# Side-chain edits to a minibinder against a Rhodobacterales aldolase

A methionine projects from a helix of the target, an aldolase from Rhodobacterales, and side chains from two helices of a 93-residue minibinder gather around it. All structures and binding effects described here, however plausible, are computed rather than measured.

Target sequence: MIHDPPLNAPNGAQVYVLRPRDTLRVDPVPIAQMVDALGEIGAEEAICLKLEDLTRHMRRICDFHNACDFEGLATRARSVVDLGDCIGLPLLAKVARDVVISVRNSDDMAVAATVARLTRIADVALFEVGNMQDQGA

Starting binder: SIEEALADLLIAAIEALAKRKKIKISDEIIRAARKFAIKNFSRGLPYGFRESLKEIVEAFLKKLGLKEEVGDNIDKIVNFLWQDLKDNDFVKD

Co-folded model of the target and the binder:
């Protein structure tokens, strides 16, 4: 019986149907440190450059995975870990770290799953910075 | 959507396994299976949920004719989906 979901159950039911908006949690500390070091305009420029790097890393990750070059894949995933930590996106860094771990474990299914997750999270991250820049203007 | 993300994650794991076992899956079959997965995830995940998620994955593999080939990896695939749901706050321990 799959037509009557239990999502209307008491208080715990919303765990099933939480559908977050296309936003990521942001750790404000790394950005605040960047603002302290560079000023607000300098920090915005640095963040934009980091997101351009993210686009390039994700392209290479896709190419390396398709070519079964797991060493190249892990190298680019480590760069995404550093990038996520630097701009305060802990889920991006966490999933990129999971790619590195999956490659280290020689686990092809985990690599495929974590690369798919990383691609989705990176796309959300790139979208959210565009919104922040528009709102900041 | 989360349903599309779960379907794509499931397909990514299955394609990696199929490649290792040298099983070809046509693009038409993958597209049909994706629609099936999205439909089942869109009905909502039942309360209590790892077991129900496993049932959805098993139905998906049966539709692909791959249930026997995946074998002991079913729980691993379920773990990938479960972790994604937890990371996106769709489920909590």
């Amino acid at each position: 019986m799959i037509h009557d979901p239990p999502l209307n159950a008491p208080n715990g039911a919303q765990v099933y149907v939480l559908r977050p908006r296309d936003t990521l949690r942001v750790d404000p500390v790394p950005i605040a440190q960047m603002v302290d070091a560079l000023g607000e305009i300098g920090a915005e420029e640095a963040i934009c450059l980091k997101l351009e790097d993210l686009t390039r890393h994700m392209r290479r990750i896709c190419d390396f995975h398709n070519a079964c070059d797991f060493e190249g894949l892990a190298t680019r995933a480590r760069s995404v870990v550093d990038l996520g930590d630097c701009i305060g996106l802990p889920l991006l860094a966490k999933v990129a770290r999971d790619v590195v771990i999956s490659v280290r474990n020689s686990d092809d299914m985990a690599v495929a799953a974590t690369v798919a997750r990383l691609t989705r999270i990176a796309d959300v991250a790139l979208f959210e910075v565009g919104n922040m820049q528009d709102q900041g203007a | 959507s989360i349903e599309e993300a779960l379907a794509d994650l499931l397909i990514a794991a299955i394609e990696a396994l199929a490649k290792r076992k040298k099983i070809k899956i046509s693009d038409e079959i993958i597209r049909a299976a994706r629609k099936f997965a999205i439909k089942n995830f869109s009905r909502g995940l039942p309360y209590g949920f790892r077991e129900s998620l496993k049932e959805i994955v098993e139905a998906f593999l049966k539709k692909l004719g791959l249930k026997e080939e995946v074998g002991d990896n079913i729980d691993k695939i379920v773990n990938f989906l479960w972790q994604d749901l937890k990371d996106n706050d769709f489920v909590k321990d």

In the starting model, this methionine, target M109, meets binder A16 and L17 from helix 1 and N73, I77 and F80 from helix 4. Salt bridges link the binder to target K94, D107, D108 and R117, while binder loops lie along the target's N-terminal region. Every edit is made to the binder, starting from the running best.

Round 1. A16→V enlarges a helix 1 alanine that rests against target M109. Carrying this edit, the modelled complex appears less stable than the running best, which remains the starting design. No reliable pose emerges, but one inference is that a branched side chain fits poorly in this space beside the methionine.

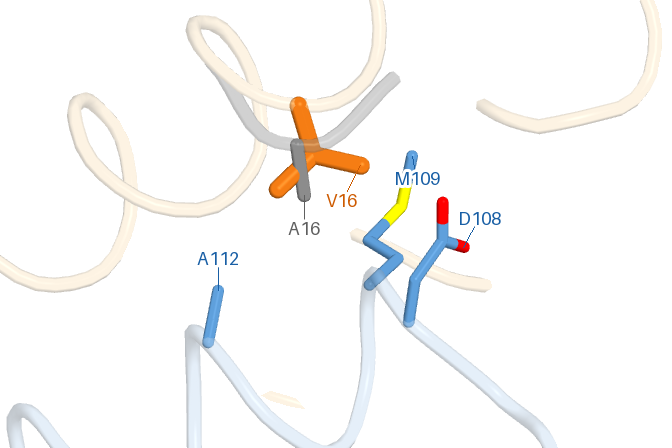
A16→V, with the old side chain in gray, the new one in orange and target D108, M109 and A112 in blue. Dashes in these pictures mark polar contacts in a single prediction; the description keeps to bonds found in a majority of the models.

Round 2. L45→Q and G48→N alter loop residues that contact target Y16, the glycine only faintly. D87→Y replaces a helix 4 aspartate that lies against target L91 and forms salt bridges with K94 and R117. The predicted verdict is a large loss. The variant cannot be placed with confidence. Removing an acid from between two basic residues is a plausible cause, although the three effects cannot be separated.

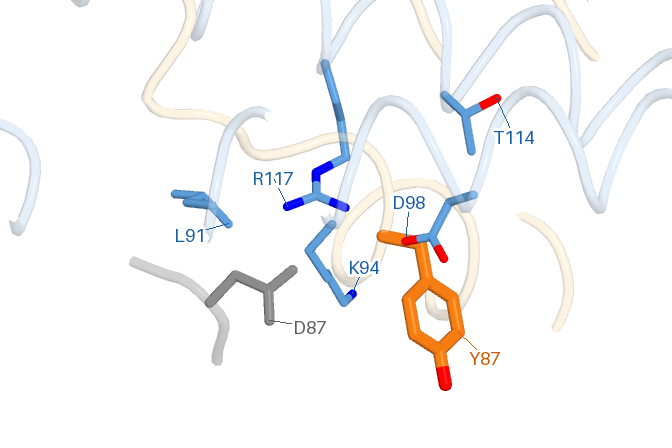
D87→Y, overlaid on the earlier pose, with target L91, K94, D98 and R117.

Round 3. K19→Y puts an aromatic ring in helix 1, where the lysine only grazes target N66 and C68. This binder is expected to bind far less avidly than the running best. Its position on the target is uncertain, and the lysine's sparse contacts do not explain so large an effect.

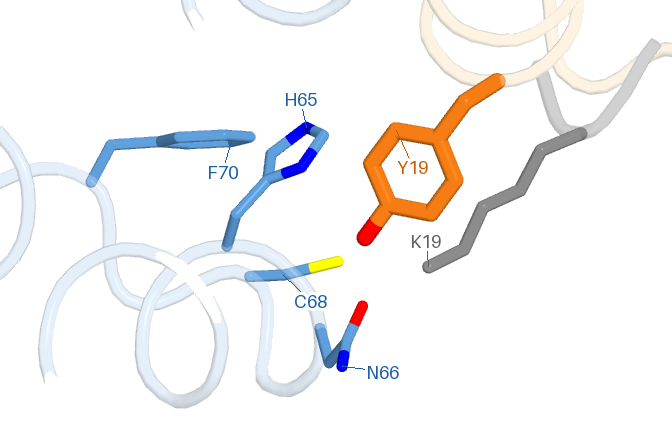
K19→Y, overlaid on the earlier pose, with target H65, N66, C68 and F70.

Round 4. K19→Q changes the same lysine, together with two loop edits, Y47→V and K92→V. Binder Y47 lies against target P6, and binder K92 brushes target V15. Applied together, these edits are predicted to be strongly detrimental to binding. No dependable contacts are available. Losing the ring or the two positive charges could contribute, but no edit is isolated.

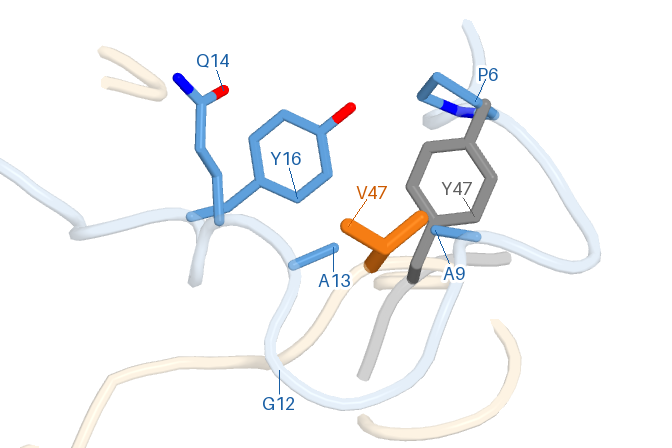
Y47→V with target P6, A9, Q14 and Y16.

Round 5. N88→Q adds one methylene to a helix 4 amide that hydrogen-bonds to target R120. With this edit, the computed complex appears more stable than the running best, and Q88 is carried forward. The glutamine keeps the hydrogen bond while the pose shifts. Binder R20, Y47 and D87 gain packing against target D108, A9 and K94, respectively, and binder V91 leaves target V15. The longer reach may let the binder settle more favorably while still engaging the arginine.

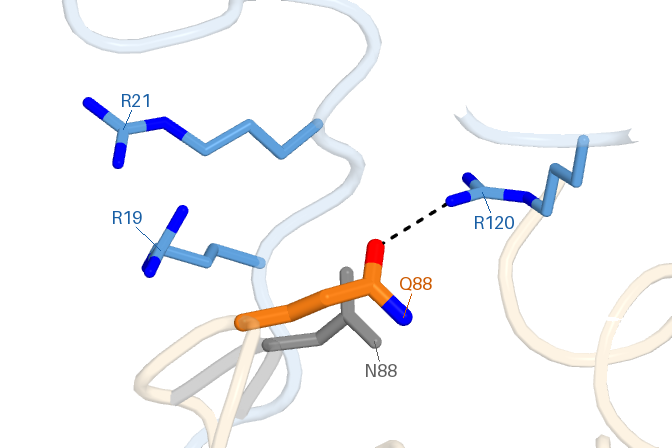
N88→Q with target R19, R21 and R120.

Round 6. K19→F, F41→Y and Q88→H change the lysine near target N66 and C68, a helix 2 residue with no persistent target contact, and the partner of target R120. The computed verdict is a large loss. The model gives no trustworthy pose. Histidine may lack glutamine's reach, but the set also removes K19, whose replacement alone is costly in round 3.

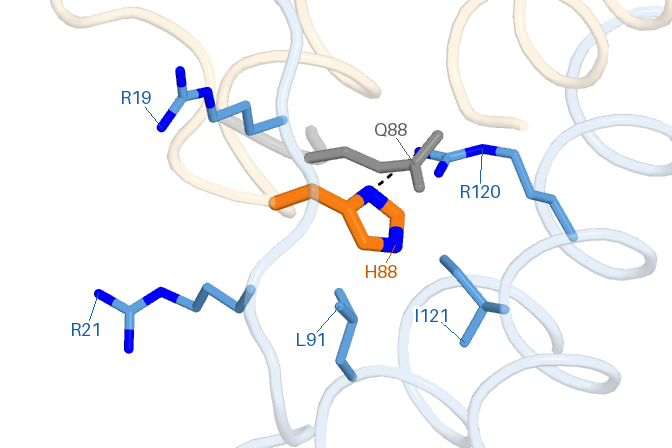
Q88→H with target R19, R21, L91 and R120.

Round 7. Q83→E turns an amide into an acid on helix 4, at the fringe of target K94 and R117. The edited binder is predicted to bind far less avidly than the running best. Its placement is unresolved, and the earlier contacts do not explain the result. Nearby positive charges are evidently no guarantee that an added acid will help.

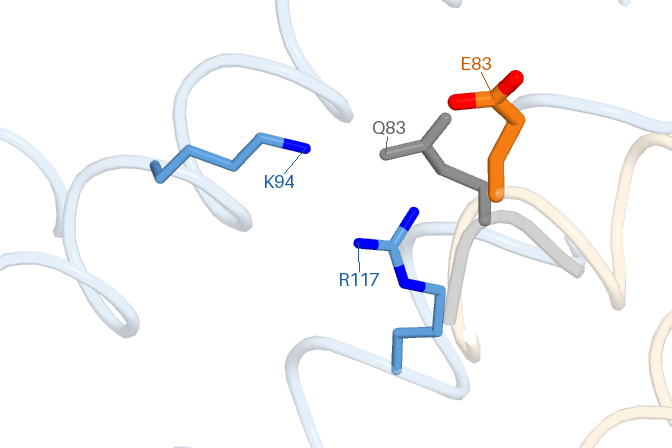
Q83→E, overlaid on the earlier pose, with target K94 and R117.

Round 8. D87→T replaces the aspartate that contacts target L91 and pairs with K94 and R117, close to the like charge of target D98. In this binder, the edit is predicted to be highly detrimental. No reliable pose results. Neither threonine here nor tyrosine in round 2 can form the two salt bridges, which suggests that those bridges outweigh any repulsion from D98.

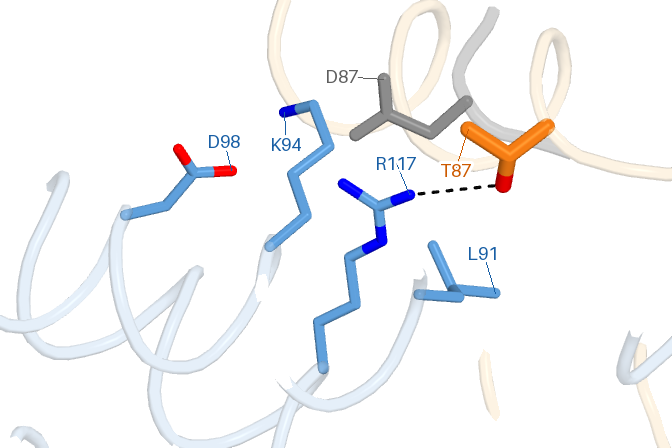
D87→T with target L91, K94, D98 and R117.

Round 9. D84→E lengthens a helix 4 acid that lies against target R117 and forms a salt bridge with it. Carrying the glutamate, the modelled complex appears less stable than the running best. Both interactions survive, and binder D8 and A13 gain contacts with target R120 and M109, respectively. However, binder Q88 loses its hydrogen bond to R120, binder R34 brings a like charge near that arginine, and binder A16 and R20 lose packing. The cost may lie in this wider rearrangement.

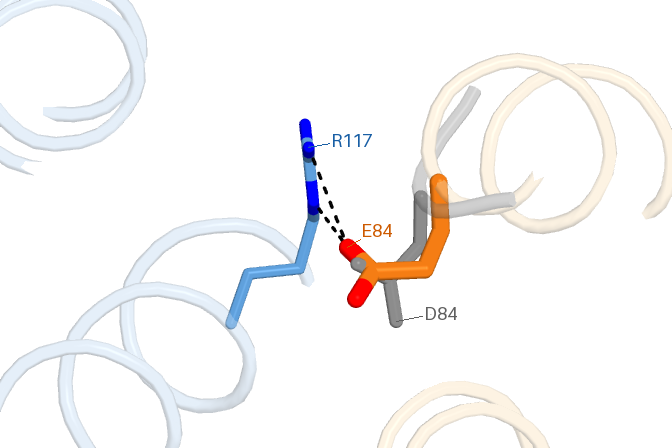
D84→E with target R117.

Round 10. S42→Q alters a helix 2 residue without lasting target contact, while L45→Y and P46→M alter loop residues that now rest on target L18 and P6. The predicted verdict is a heavy loss. The new contacts cannot be established. Larger side chains or the removal of a rigid proline could disturb the loop, but neither idea is tested alone.

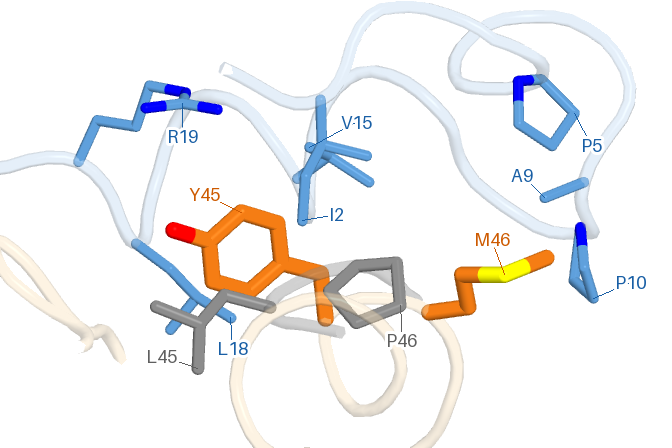
L45→Y and P46→M with target P5, A9, V15 and L18.

Round 11. A12→Y introduces a large ring where a helix 1 alanine meets target A112. This variant is expected to bind much less avidly than the running best. Although its pose is uncertain, crowding is a likely reason, since two helices that meet through alanines leave little room for tyrosine.

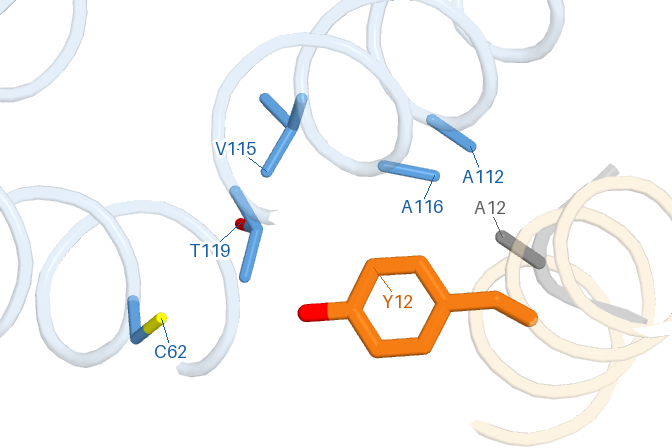
A12→Y with target A112, V115 and A116.

Round 12. R20→K, Y47→I and V91→L come together. Binder R20, in helix 1, packs and forms a salt bridge with target D108. In the binder's loops, Y47 contacts target L7, N8, A9 and V15, and V91 has no steady partner. The combination is predicted to be strongly detrimental, and it yields no convincing pose. Lysine keeps the charge and isoleucine stays hydrophobic, so side-chain shape may matter, though the responsible edit is unknown.

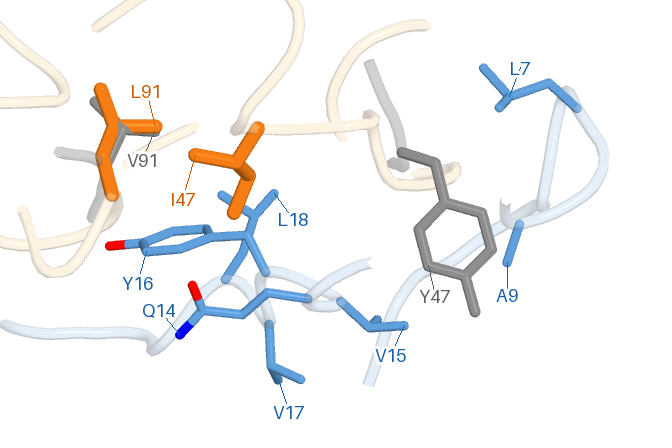
Y47→I and V91→L, overlaid on the earlier pose, with target L7, A9, V15 and Y16.

Round 13. A12→Y recurs opposite target A112, now with S52→A in helix 3, which has no regular target contact there, and D84→Y at an acid paired with target R117. With these edits, the computed complex appears far less stable than the running best. It has no well-defined pose. Round 11 shows that Y12 alone can produce such a drop, so little can be learned about the other two edits.

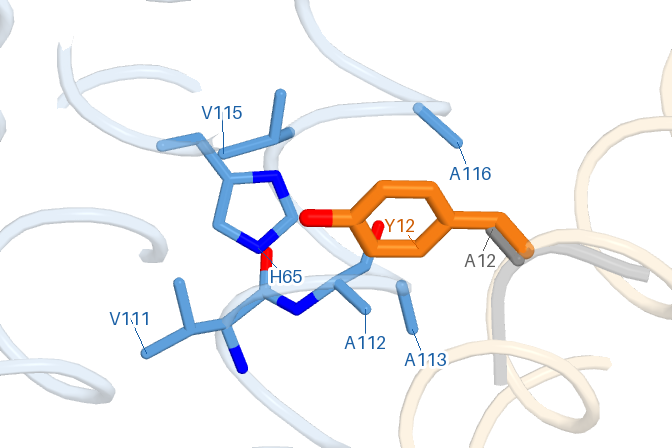
A12→Y, overlaid on the earlier pose, with target A112, A113, V115 and A116.

Round 14. R20→I removes the arginine paired with target D108, R43→Q neutralizes a helix 2 residue with no steady target contact, and P46→A replaces the loop proline against target P6. The computed verdict is a large loss. The binder is not reliably placed. Isoleucine cannot form the salt bridge, which may account for part of the effect.

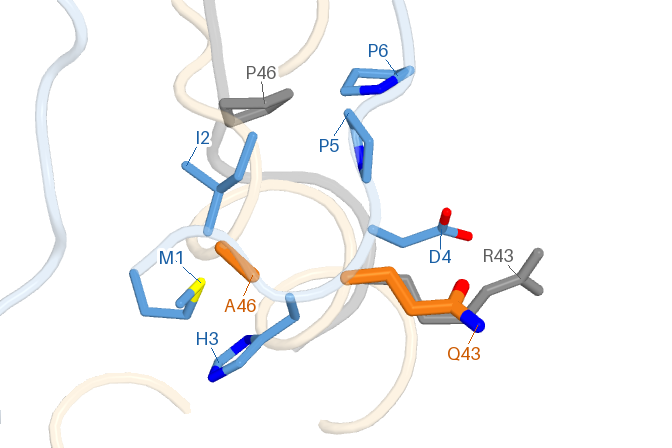
P46→A and R43→Q, overlaid on the earlier pose, with target H3, D4, P5 and P6.

Round 15. R20→W changes only the partner of target D108. The resulting binder is predicted to bind far less avidly than the running best. No secure pose is found. Every variant with lysine, isoleucine or tryptophan here fares poorly, consistent with a preference for arginine's long, charged guanidinium side chain, although only this round isolates the position.

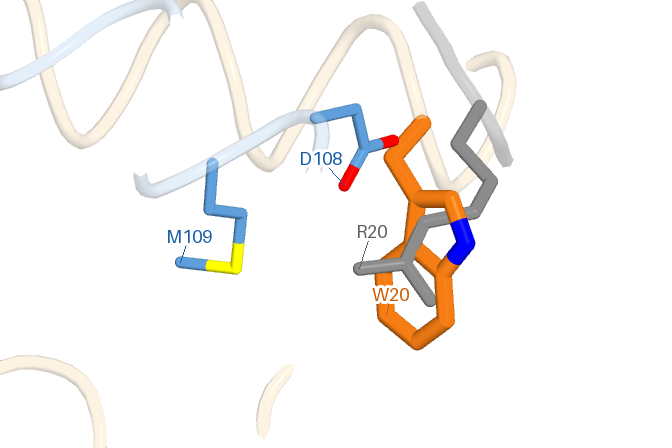
R20→W, overlaid on the earlier pose, with target D108 and M109.

Round 16. A5→G removes a helix 1 methyl group that presses against target R120. Applied to this binder, the edit is predicted to be beneficial, and G5 joins Q88 in the running best. The glycine only skims R120, and the pose shifts. The backbone of binder S1 now hydrogen-bonds to R120, binder F49 meets target V15, and binder R20 loses its packing against target D108. Glycine usually weakens a helix, but here the freed space may permit a better fit.

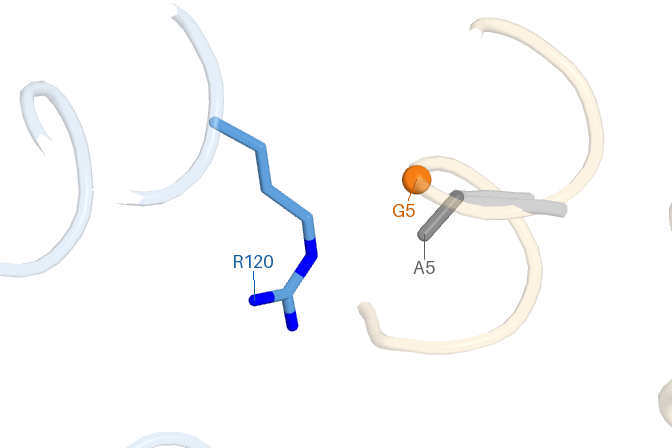
A5→G with target R120.

Round 17. L9→V shortens a helix 1 residue lying on target A113 and R117, and A13→V enlarges one that scarcely reaches target M109 and A112. N73→D adds a charge to a helix 4 residue against M109. Carrying all three, the modelled complex appears more stable than the running best, and the edits are kept. Binder V9 retains target A113, binder V13 packs against both M109 and A113, and binder D73 stays on M109. Binder A16 loses its contact with M109, and binder D84 loses its salt bridge to R117. Redistributing bulk along helix 1 may improve the fit, but no single edit can be credited.

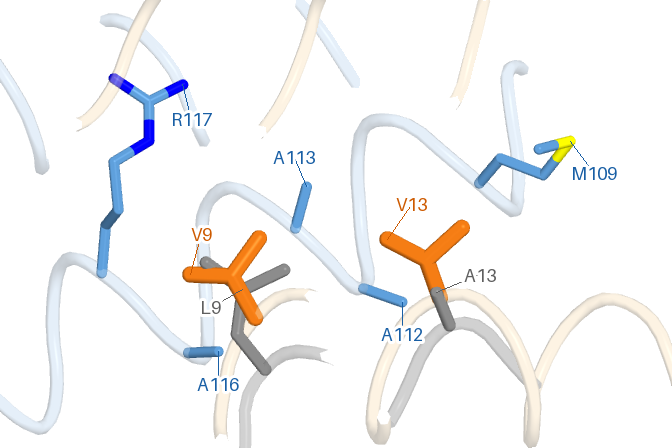
L9→V and A13→V with target M109, A112, A113 and R117.

The best design overall is that of round 17, carrying A5→G, L9→V, A13→V, N73→D and N88→Q. It is predicted to bind far better than the starting design, and its interface is modelled with confidence.

Final binder: SIEEGLADVLIAVIEALAKRKKIKISDEIIRAARKFAIKNFSRGLPYGFRESLKEIVEAFLKKLGLKEEVGDDIDKIVNFLWQDLKDQDFVKD

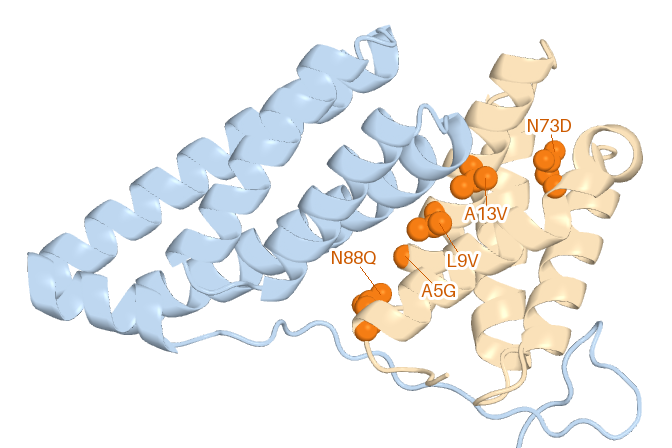
The final complex, with the target in pale blue, the binder in pale orange and the side chains that differ from the start as orange spheres.

The predictions favor a binder that fits closely around target M109 and the neighboring A110, A112 and A113. Binder V9, A12, V13, L17, I77 and F80 supply this largely nonpolar surface. Size matters along helix 1: glycine is preferred at position 5, alanine over tyrosine at 12, and alanine over valine at 16. The valines at 9 and 13 are supported only as a set with D73.

Around this core, the models favor arginine at binder position 20 for target D108 and aspartate at 87 for target K94 and R117. Binder K76 and D89 add salt bridges to target D107 and R25, and binder F90 rests on target R19 and P20, though none of the three is tested by an edit. Aspartate is preferred to glutamate at 84. Glutamine is preferred to asparagine at 88, even though its hydrogen bond is not among the final contacts.

The predictions argue against placing an acid at binder position 83, removing the charge at 20 or 87, or replacing K19, despite its faint contacts. Changes to the binder loop at positions 45 to 48 also call for caution, although they appear only alongside other edits.